# Refining a minibinder against a DUF86 domain-containing protein

The starting design was a 64-residue minibinder with four helices, and its target was a DUF86 domain-containing protein from the Parcubacteria group.

Target sequence: MKDNNVYIDLIIAACKKISEYITGLDESAFLKQSIVQSAVLMQLQIVGEIAKKLDEKTTSKIDAPWKMIVGLRNLISHDYFALELGTIWKIAAADIPDLEEKLHAYLKTLGTSYVPPFGDTTPLME

Starting design: SDKIREALIKYFQADAKEQIELLESFVGGSEEDLQKYFSAMRKEVIEIIETKDPEELAKFMKKN

Structure prediction before any mutation:
């Protein structure tokens, strides 16, 4: 059963959405747009919650900061207004693209035995 | 709960631009209403992720 590969694909989708939300923004613009901030926070929480479902066999094969990634679910769910939005911006603008790249690389190592659930070929085209 | 779940289905099946527009429409522009709806949506998303198997979760989050 390849349940963890489905989770990886869902995390990639969330990362892609975050990047799309902030396309064309700098930090100053992000800090002024509460709707975009809320959308990013929703996807970051999804990333953290799904990452928690991954087993150690899968996470040990991917060189990503899994403790920090899973910890996003705790930081974000406590008090939205106490969040440091500059830190959220750095996560969204830098850490999320880095995570997405690592997840794509992992899926490439699976070769032809993996078929994305929704016909998305992006992970294997790089 | 049912209303929030229906809104989440519509939200996850939309593209990124539409997702931003849907969030705006849900709250009518009020910051307080945005946080109220967003908090309810997050609670529902957590429950869905906790209770659904991977295939069900993929169907919910990424419509064909």

The binder lay across a mostly helical surface. Its first two helices reached target K17, E20, Y21, I35 and I46, its third ran along the target from S34 to K53, and its fourth covered target D3, V6, Y7 and L10.

All structures and changes in binding described here were predicted, not measured. Each mutant was made from, and compared with, the working design, meaning the best one up to that point.

## 1. L22I/L34R

Binder L22 had no lasting contact with the target, while L34 rested against target S34 and I35. The pair of mutations was predicted to be beneficial and was carried forward.

I22 also stayed clear of the target, and R34 only grazed S34 and I35. Elsewhere, binder Y11 gained a hydrogen bond to target Q43, and binder M61 reached target I50. The benefit may have been indirect, and neither mutation can be credited alone.

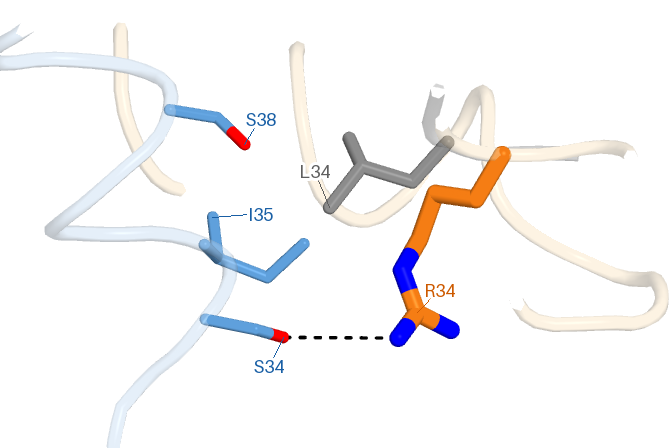
L34R near target S34, I35 and S38, with the old side chain in gray, the new one in orange and target residues in blue. Dashes in these pictures mark polar contacts in a single prediction; a bond that most other predictions lack is treated as absent in the text.

## 2. A16S

Binder A16, in helix 2, sat against target E20 and Y21. Predicted binding was essentially unchanged with serine, so alanine stayed.

S16 kept both contacts and added a hydrogen bond to E20. Such a bond may do little more than repay the cost of stripping water from the polar groups.

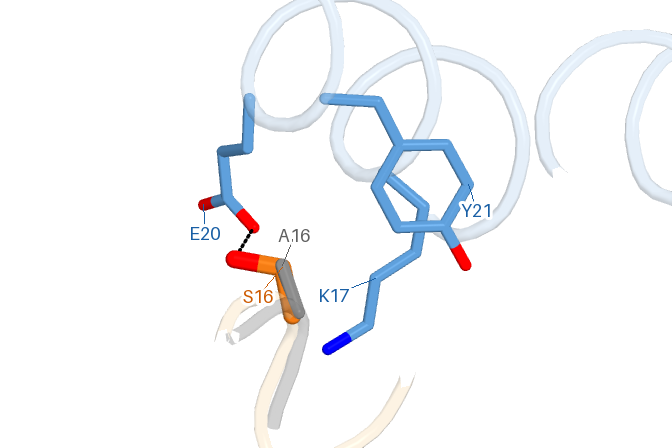
A16S beside target K17, E20 and Y21.

## 3. R34F/M41F/I46A

In binder helix 3, R34 skimmed target S34 and I35, M41 lay on target M42, and I46 met target Q45 and E49. This mutant was a better predicted binder and became the working design.

F34 settled against target I35 and S38, F41 kept the contact with M42, and A46 largely withdrew. Binder F38 also met target M42, and binder R42 gained a hydrogen bond to the backbone of target I76. Aromatic rings plausibly suited the nonpolar surface of I35 and M42, though the mutations were not tested separately.

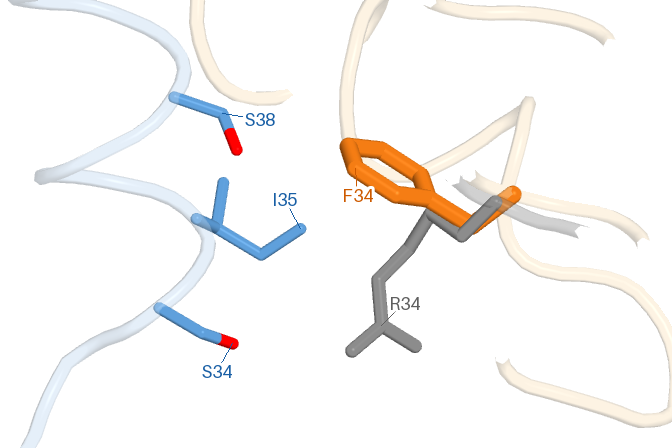
R34F beside target S34, I35 and S38.

## 4. Y11F/V27A/R42Q

Binder Y11 touched target M42 and hydrogen-bonded to Q43, while V27 brushed target I35. Binder R42 lay against target M42 and I76, with backbone hydrogen bonds involving Q45 and I76. The combination was predicted to be neutral and was not kept.

F11 lacked the hydroxyl needed for the Q43 bond, A27 had no steady partner, and Q42 retained only target Q45. Binder I20 gained contact with target V36, but whether that offset the losses was unclear.

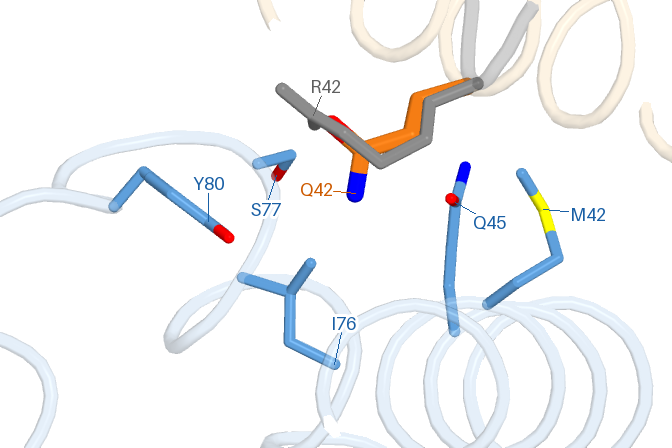
R42Q near target M42, Q45 and I76.

## 5. F38T

The ring of binder F38 covered target S38 and M42. With threonine there, predicted binding was much weaker.

T38 made no consistent contact. The short, polar side chain probably could not span the gap that the ring had filled.

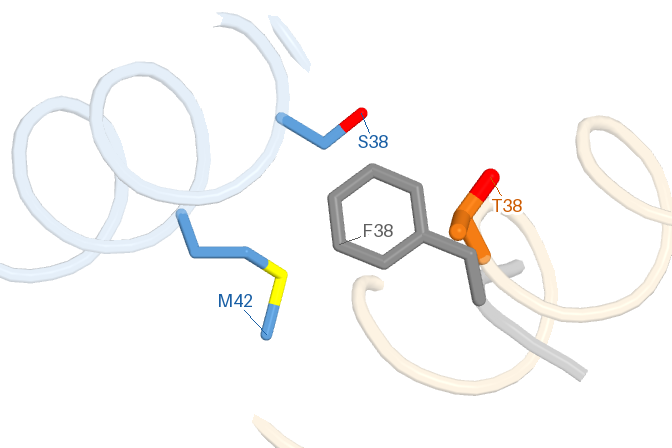
F38T facing target S38 and M42.

## 6. Q19M/A46L/K63G

Binder Q19 hydrogen-bonded to target K17 and Y21, A46 lightly touched target Q45 and E49, and K63 had no regular partner. Together, the mutations were predicted to be strongly deleterious.

M19 still lay on Y21 but lost the hydrogen bonds, and G63 remained unengaged. L46 pressed against target Q45 and I46, while binder R42 lost its bonds to target Q45 and I76. Either set of lost polar contacts could have contributed.

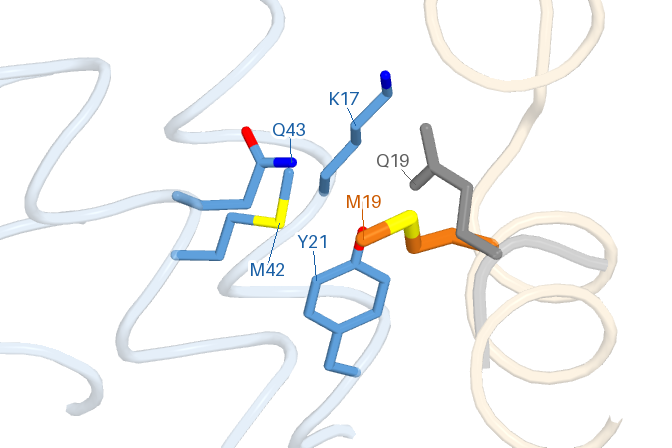
Q19M near target K17 and Y21.

## 7. F12W/D15E

Binder F12, in helix 1, leaned on target I46, and the loop residue D15 grazed target K17. The mutant was a much poorer predicted binder.

W12 kept I46 and made a backbone hydrogen bond with K17, whereas E15 lost touch with the target. Binder M61 also left target I50. The bulkier ring may have disturbed the fit, but these small shifts did not clearly explain so large a drop.

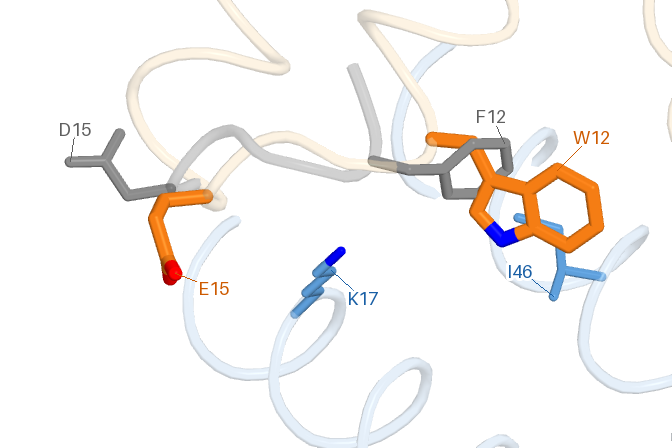
F12W/D15E with target K17 and I46.

## 8. A16L/E50V

Binder A16 nestled against target E20 and Y21, and E50 shared a backbone hydrogen bond with target K53. Predicted binding fell sharply with these substitutions.

The complex could not be modelled with confidence, so no new contacts could be read. Leucine may have been too large for a site that accepted alanine and serine, although E50V could also have been responsible.

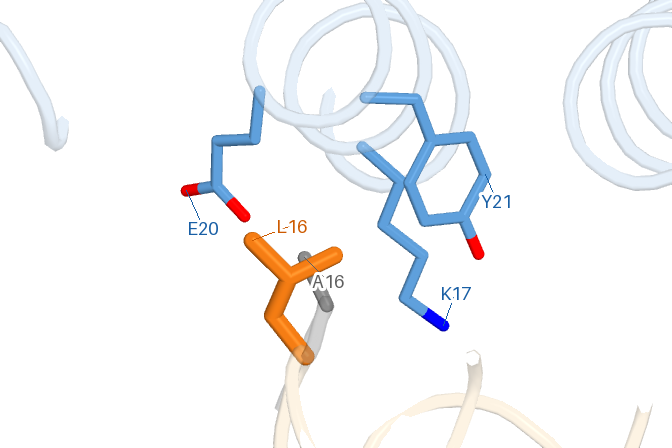
A16L with target K17, E20 and Y21.

## 9. R42K/I49F/A58P

Binder R42 bridged target M42, Q45 and I76. Binder I49 sat among target I46, E49, I50 and K53, and A58 touched target F118. The set was predicted to be highly deleterious.

K42 preserved arginine's contacts and added a salt bridge to target D79. However, F49 lost target I46, as did binder V45, and P58 lay against target V6. Poorer packing, or proline distorting helix 4, may have outweighed the new charge pair.

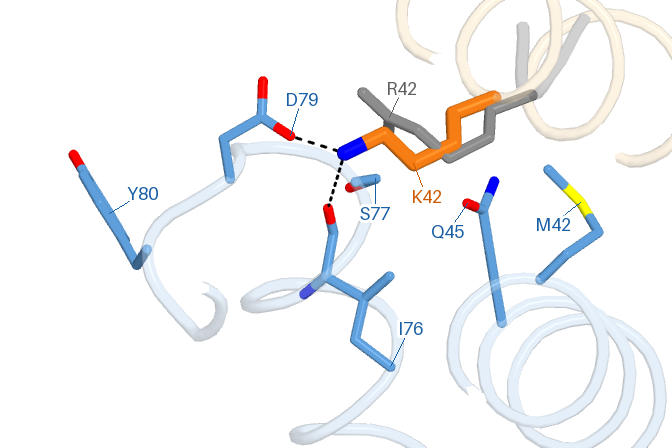
R42K near target M42, Q45, I76 and D79.

## 10. I49V

Binder I49 fitted between target I46, E49, I50 and K53. Trimming it to valine gave a far poorer predicted binder.

V49 kept E49, I50 and the backbone bond with K53, but no longer packed against I46 or K53. Binder Y11 also lost its bond to target Q43. Valine is just one carbon smaller, which suggested that this site needed close filling.

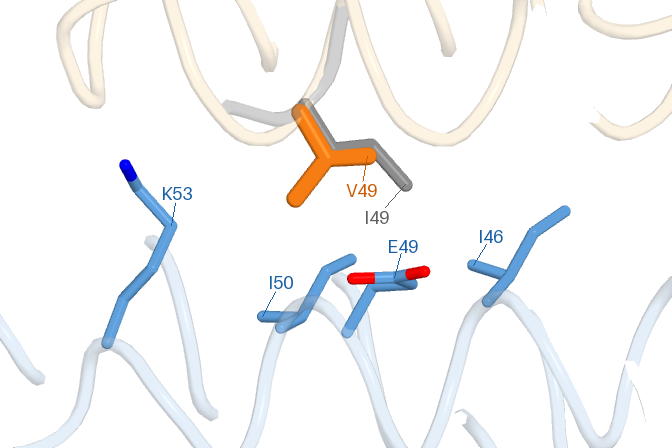
I49V among target I46, E49, I50 and K53.

## 11. R42M/V45M/E55D

Binder R42 reached past target M42 and Q45 to I76, V45 rested on target M42 and I46, and E55 brushed target F118. Predicted binding was far weaker for this mutant.

Methionine at binder position 42 touched target M42 and Q45 but lost I76 and the hydrogen bonds. Binder M45 added contact with target Q45, and D55 had no stable partner. The missing bonds or crowding at position 45 were possible causes.

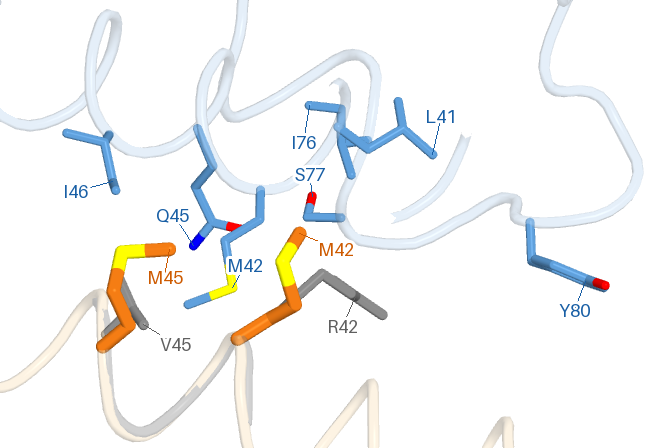
R42M/V45M near target M42, Q45, I46 and I76.

## 12. R42Y/K52S

Binder R42 was hydrogen-bonded to the target loop at I76, while K52 only skimmed target K53. The two changes were predicted to be markedly deleterious.

Y42 lay against target Q45 and I76 and bonded to the R73 backbone instead, while S52 grazed target Y7 and K53. Binder positions 42 and 45 both lost target M42, so the rigid ring may have unsettled the neighboring packing.

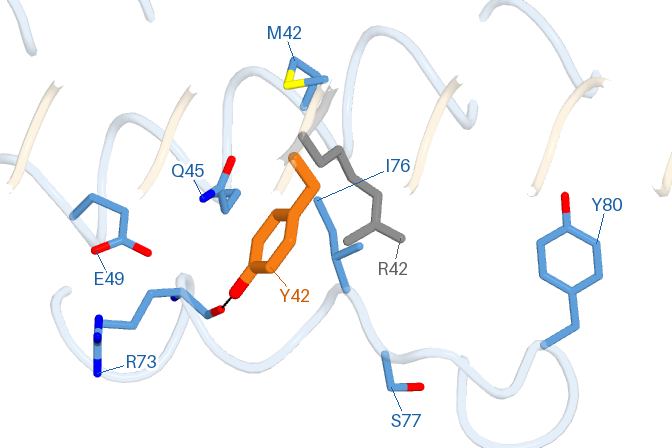
R42Y near target M42, Q45, R73 and I76.

## 13. Q19N/V27I/R42M

Binder Q19 engaged target K17 and Y21, V27 had a marginal contact with target I35, and R42 spanned target M42, Q45 and I76. The result was a much poorer predicted binder.

N19 kept its hydrogen bonds but no longer packed against K17, and I27 stood clear. The new methionine retained the packing but could not donate arginine's bond to the I76 backbone. Binder F34 also left target I35, and binder V45 left target I46, so no single cause stood out.

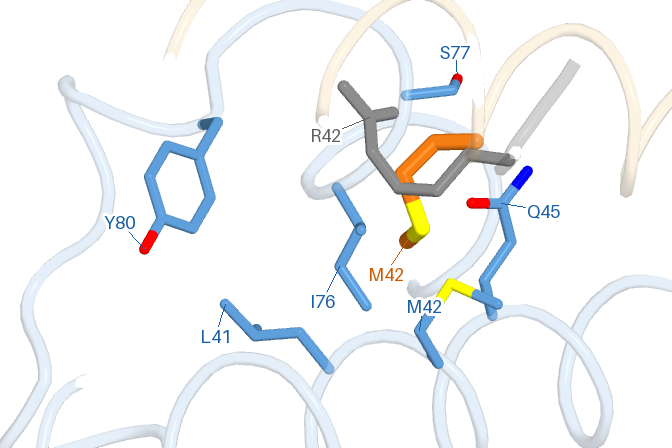
R42M beside target M42, Q45 and I76.

## 14. A16F/I49F

Binder A16 faced target E20 and Y21, and I49 occupied the patch around target I46 and I50. Placing phenylalanine at both was predicted to be severely deleterious.

No reliable binding arrangement emerged. Excess bulk was a reasonable guess, consistent with the earlier mutants containing A16L or I49F, but the two positions could not be disentangled.

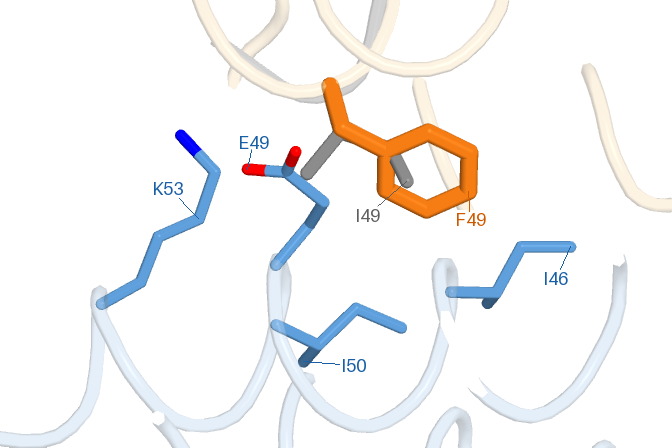
I49F with target I46, E49, I50 and K53.

## 15. R42Q

Binder R42, which linked target M42 and Q45 to the loop at I76, was this time changed alone. Predicted binding became much weaker.

Q42 touched all these residues and hydrogen-bonded to Q45, but lost the bond to the I76 backbone. Arginine's reach or charge may have mattered. Yet the same mutation had been tolerated alongside Y11F/V27A, also without that bond, so its cost apparently depended on context in a way the contacts did not explain.

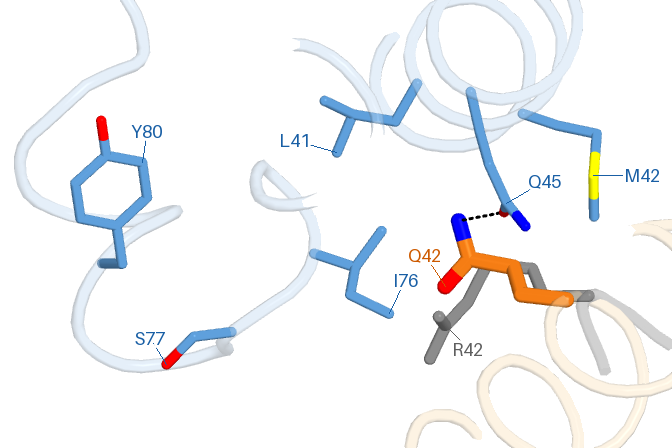
R42Q beside target M42, Q45 and I76.

## 16. F38Q

Binder F38 lay over target S38 and M42. Glutamine in its place made a far poorer predicted binder.

Q38 hydrogen-bonded to S38 but gave up target M42, as did binder R42 and V45. As with threonine, a polar group seemed unable to replace the ring's broad nonpolar surface.

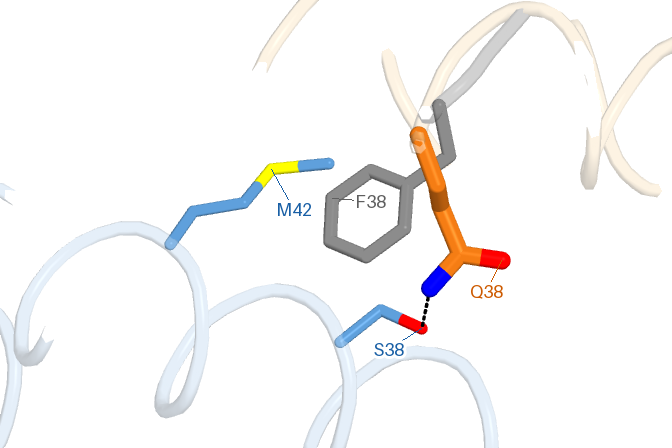
F38Q facing target S38 and M42.

## 17. E24N/P54N

Binder E24 touched target I35, and P54, in helix 4, sat against target D3, V6 and Y7. This pair was predicted to be strongly deleterious.

The binder's placement became too uncertain to assign contacts. Losing proline's compact, rigid ring might have loosened helix 4 from the target, though E24N may have shared the blame.

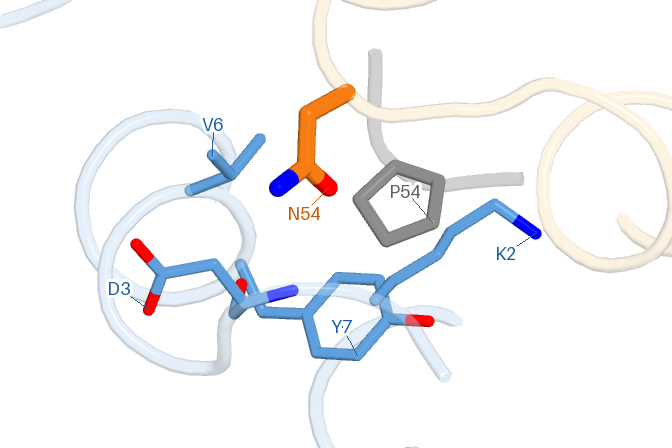
P54N with target D3, V6 and Y7.

## 18. E44R

Binder E44, in helix 3, had no persistent contact with the target. Reversing its charge was predicted to be beneficial, and the mutation was kept.

R44 did not touch the target either, and binder K62 lost its salt bridge to target D9, so the contacts offered no explanation. Longer-range electrostatics or a steadier binder fold were possibilities.

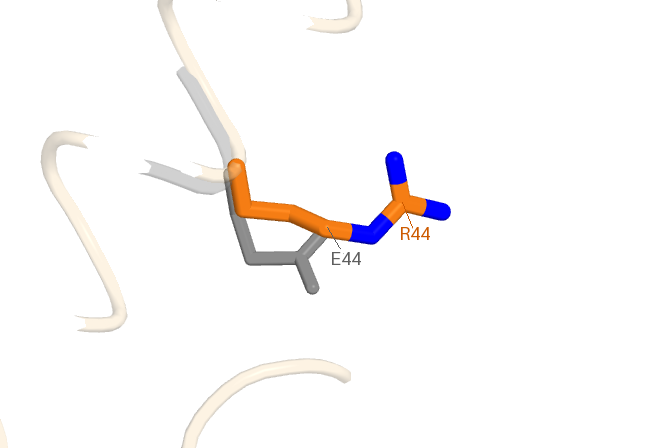
E44R, with no target residue close enough to be drawn.

## The final design and what the target wants

The best design overall came from mutant 18 and carried L22I/L34F/M41F/E44R/I46A. It was a far better predicted binder than the starting design, with a confidently modelled interface.

Final design: SDKIREALIKYFQADAKEQIEILESFVGGSEEDFQKYFSAFRKRVAEIIETKDPEELAKFMKKN

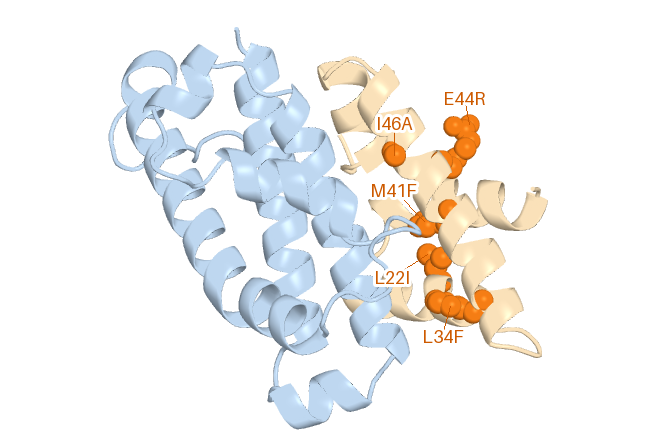
The final complex, with the target in pale blue, the binder in pale orange and side chains that differ from the start as orange spheres.

The predictions favored a largely nonpolar face on binder helix 3, laid over target I35, M42, I46 and I50. Single mutations gave the clearest support to phenylalanine at binder position 38, isoleucine at 49 and, depending on context, arginine at 42, reaching the backbone of target I76. F34, F41 and A46 were favored as a group, and R44 helped from outside the interface.

With less certainty, the predictions favored a small residue at binder position 16, glutamine at 19 beside target K17 and Y21, and proline at 54 against target V6 and Y7. They argued against polar replacements at binder position 38, shortening 49, and combinations that added bulk at 16 or 49. A new hydrogen bond or salt bridge did not by itself signal stronger predicted binding, especially where nonpolar packing was lost.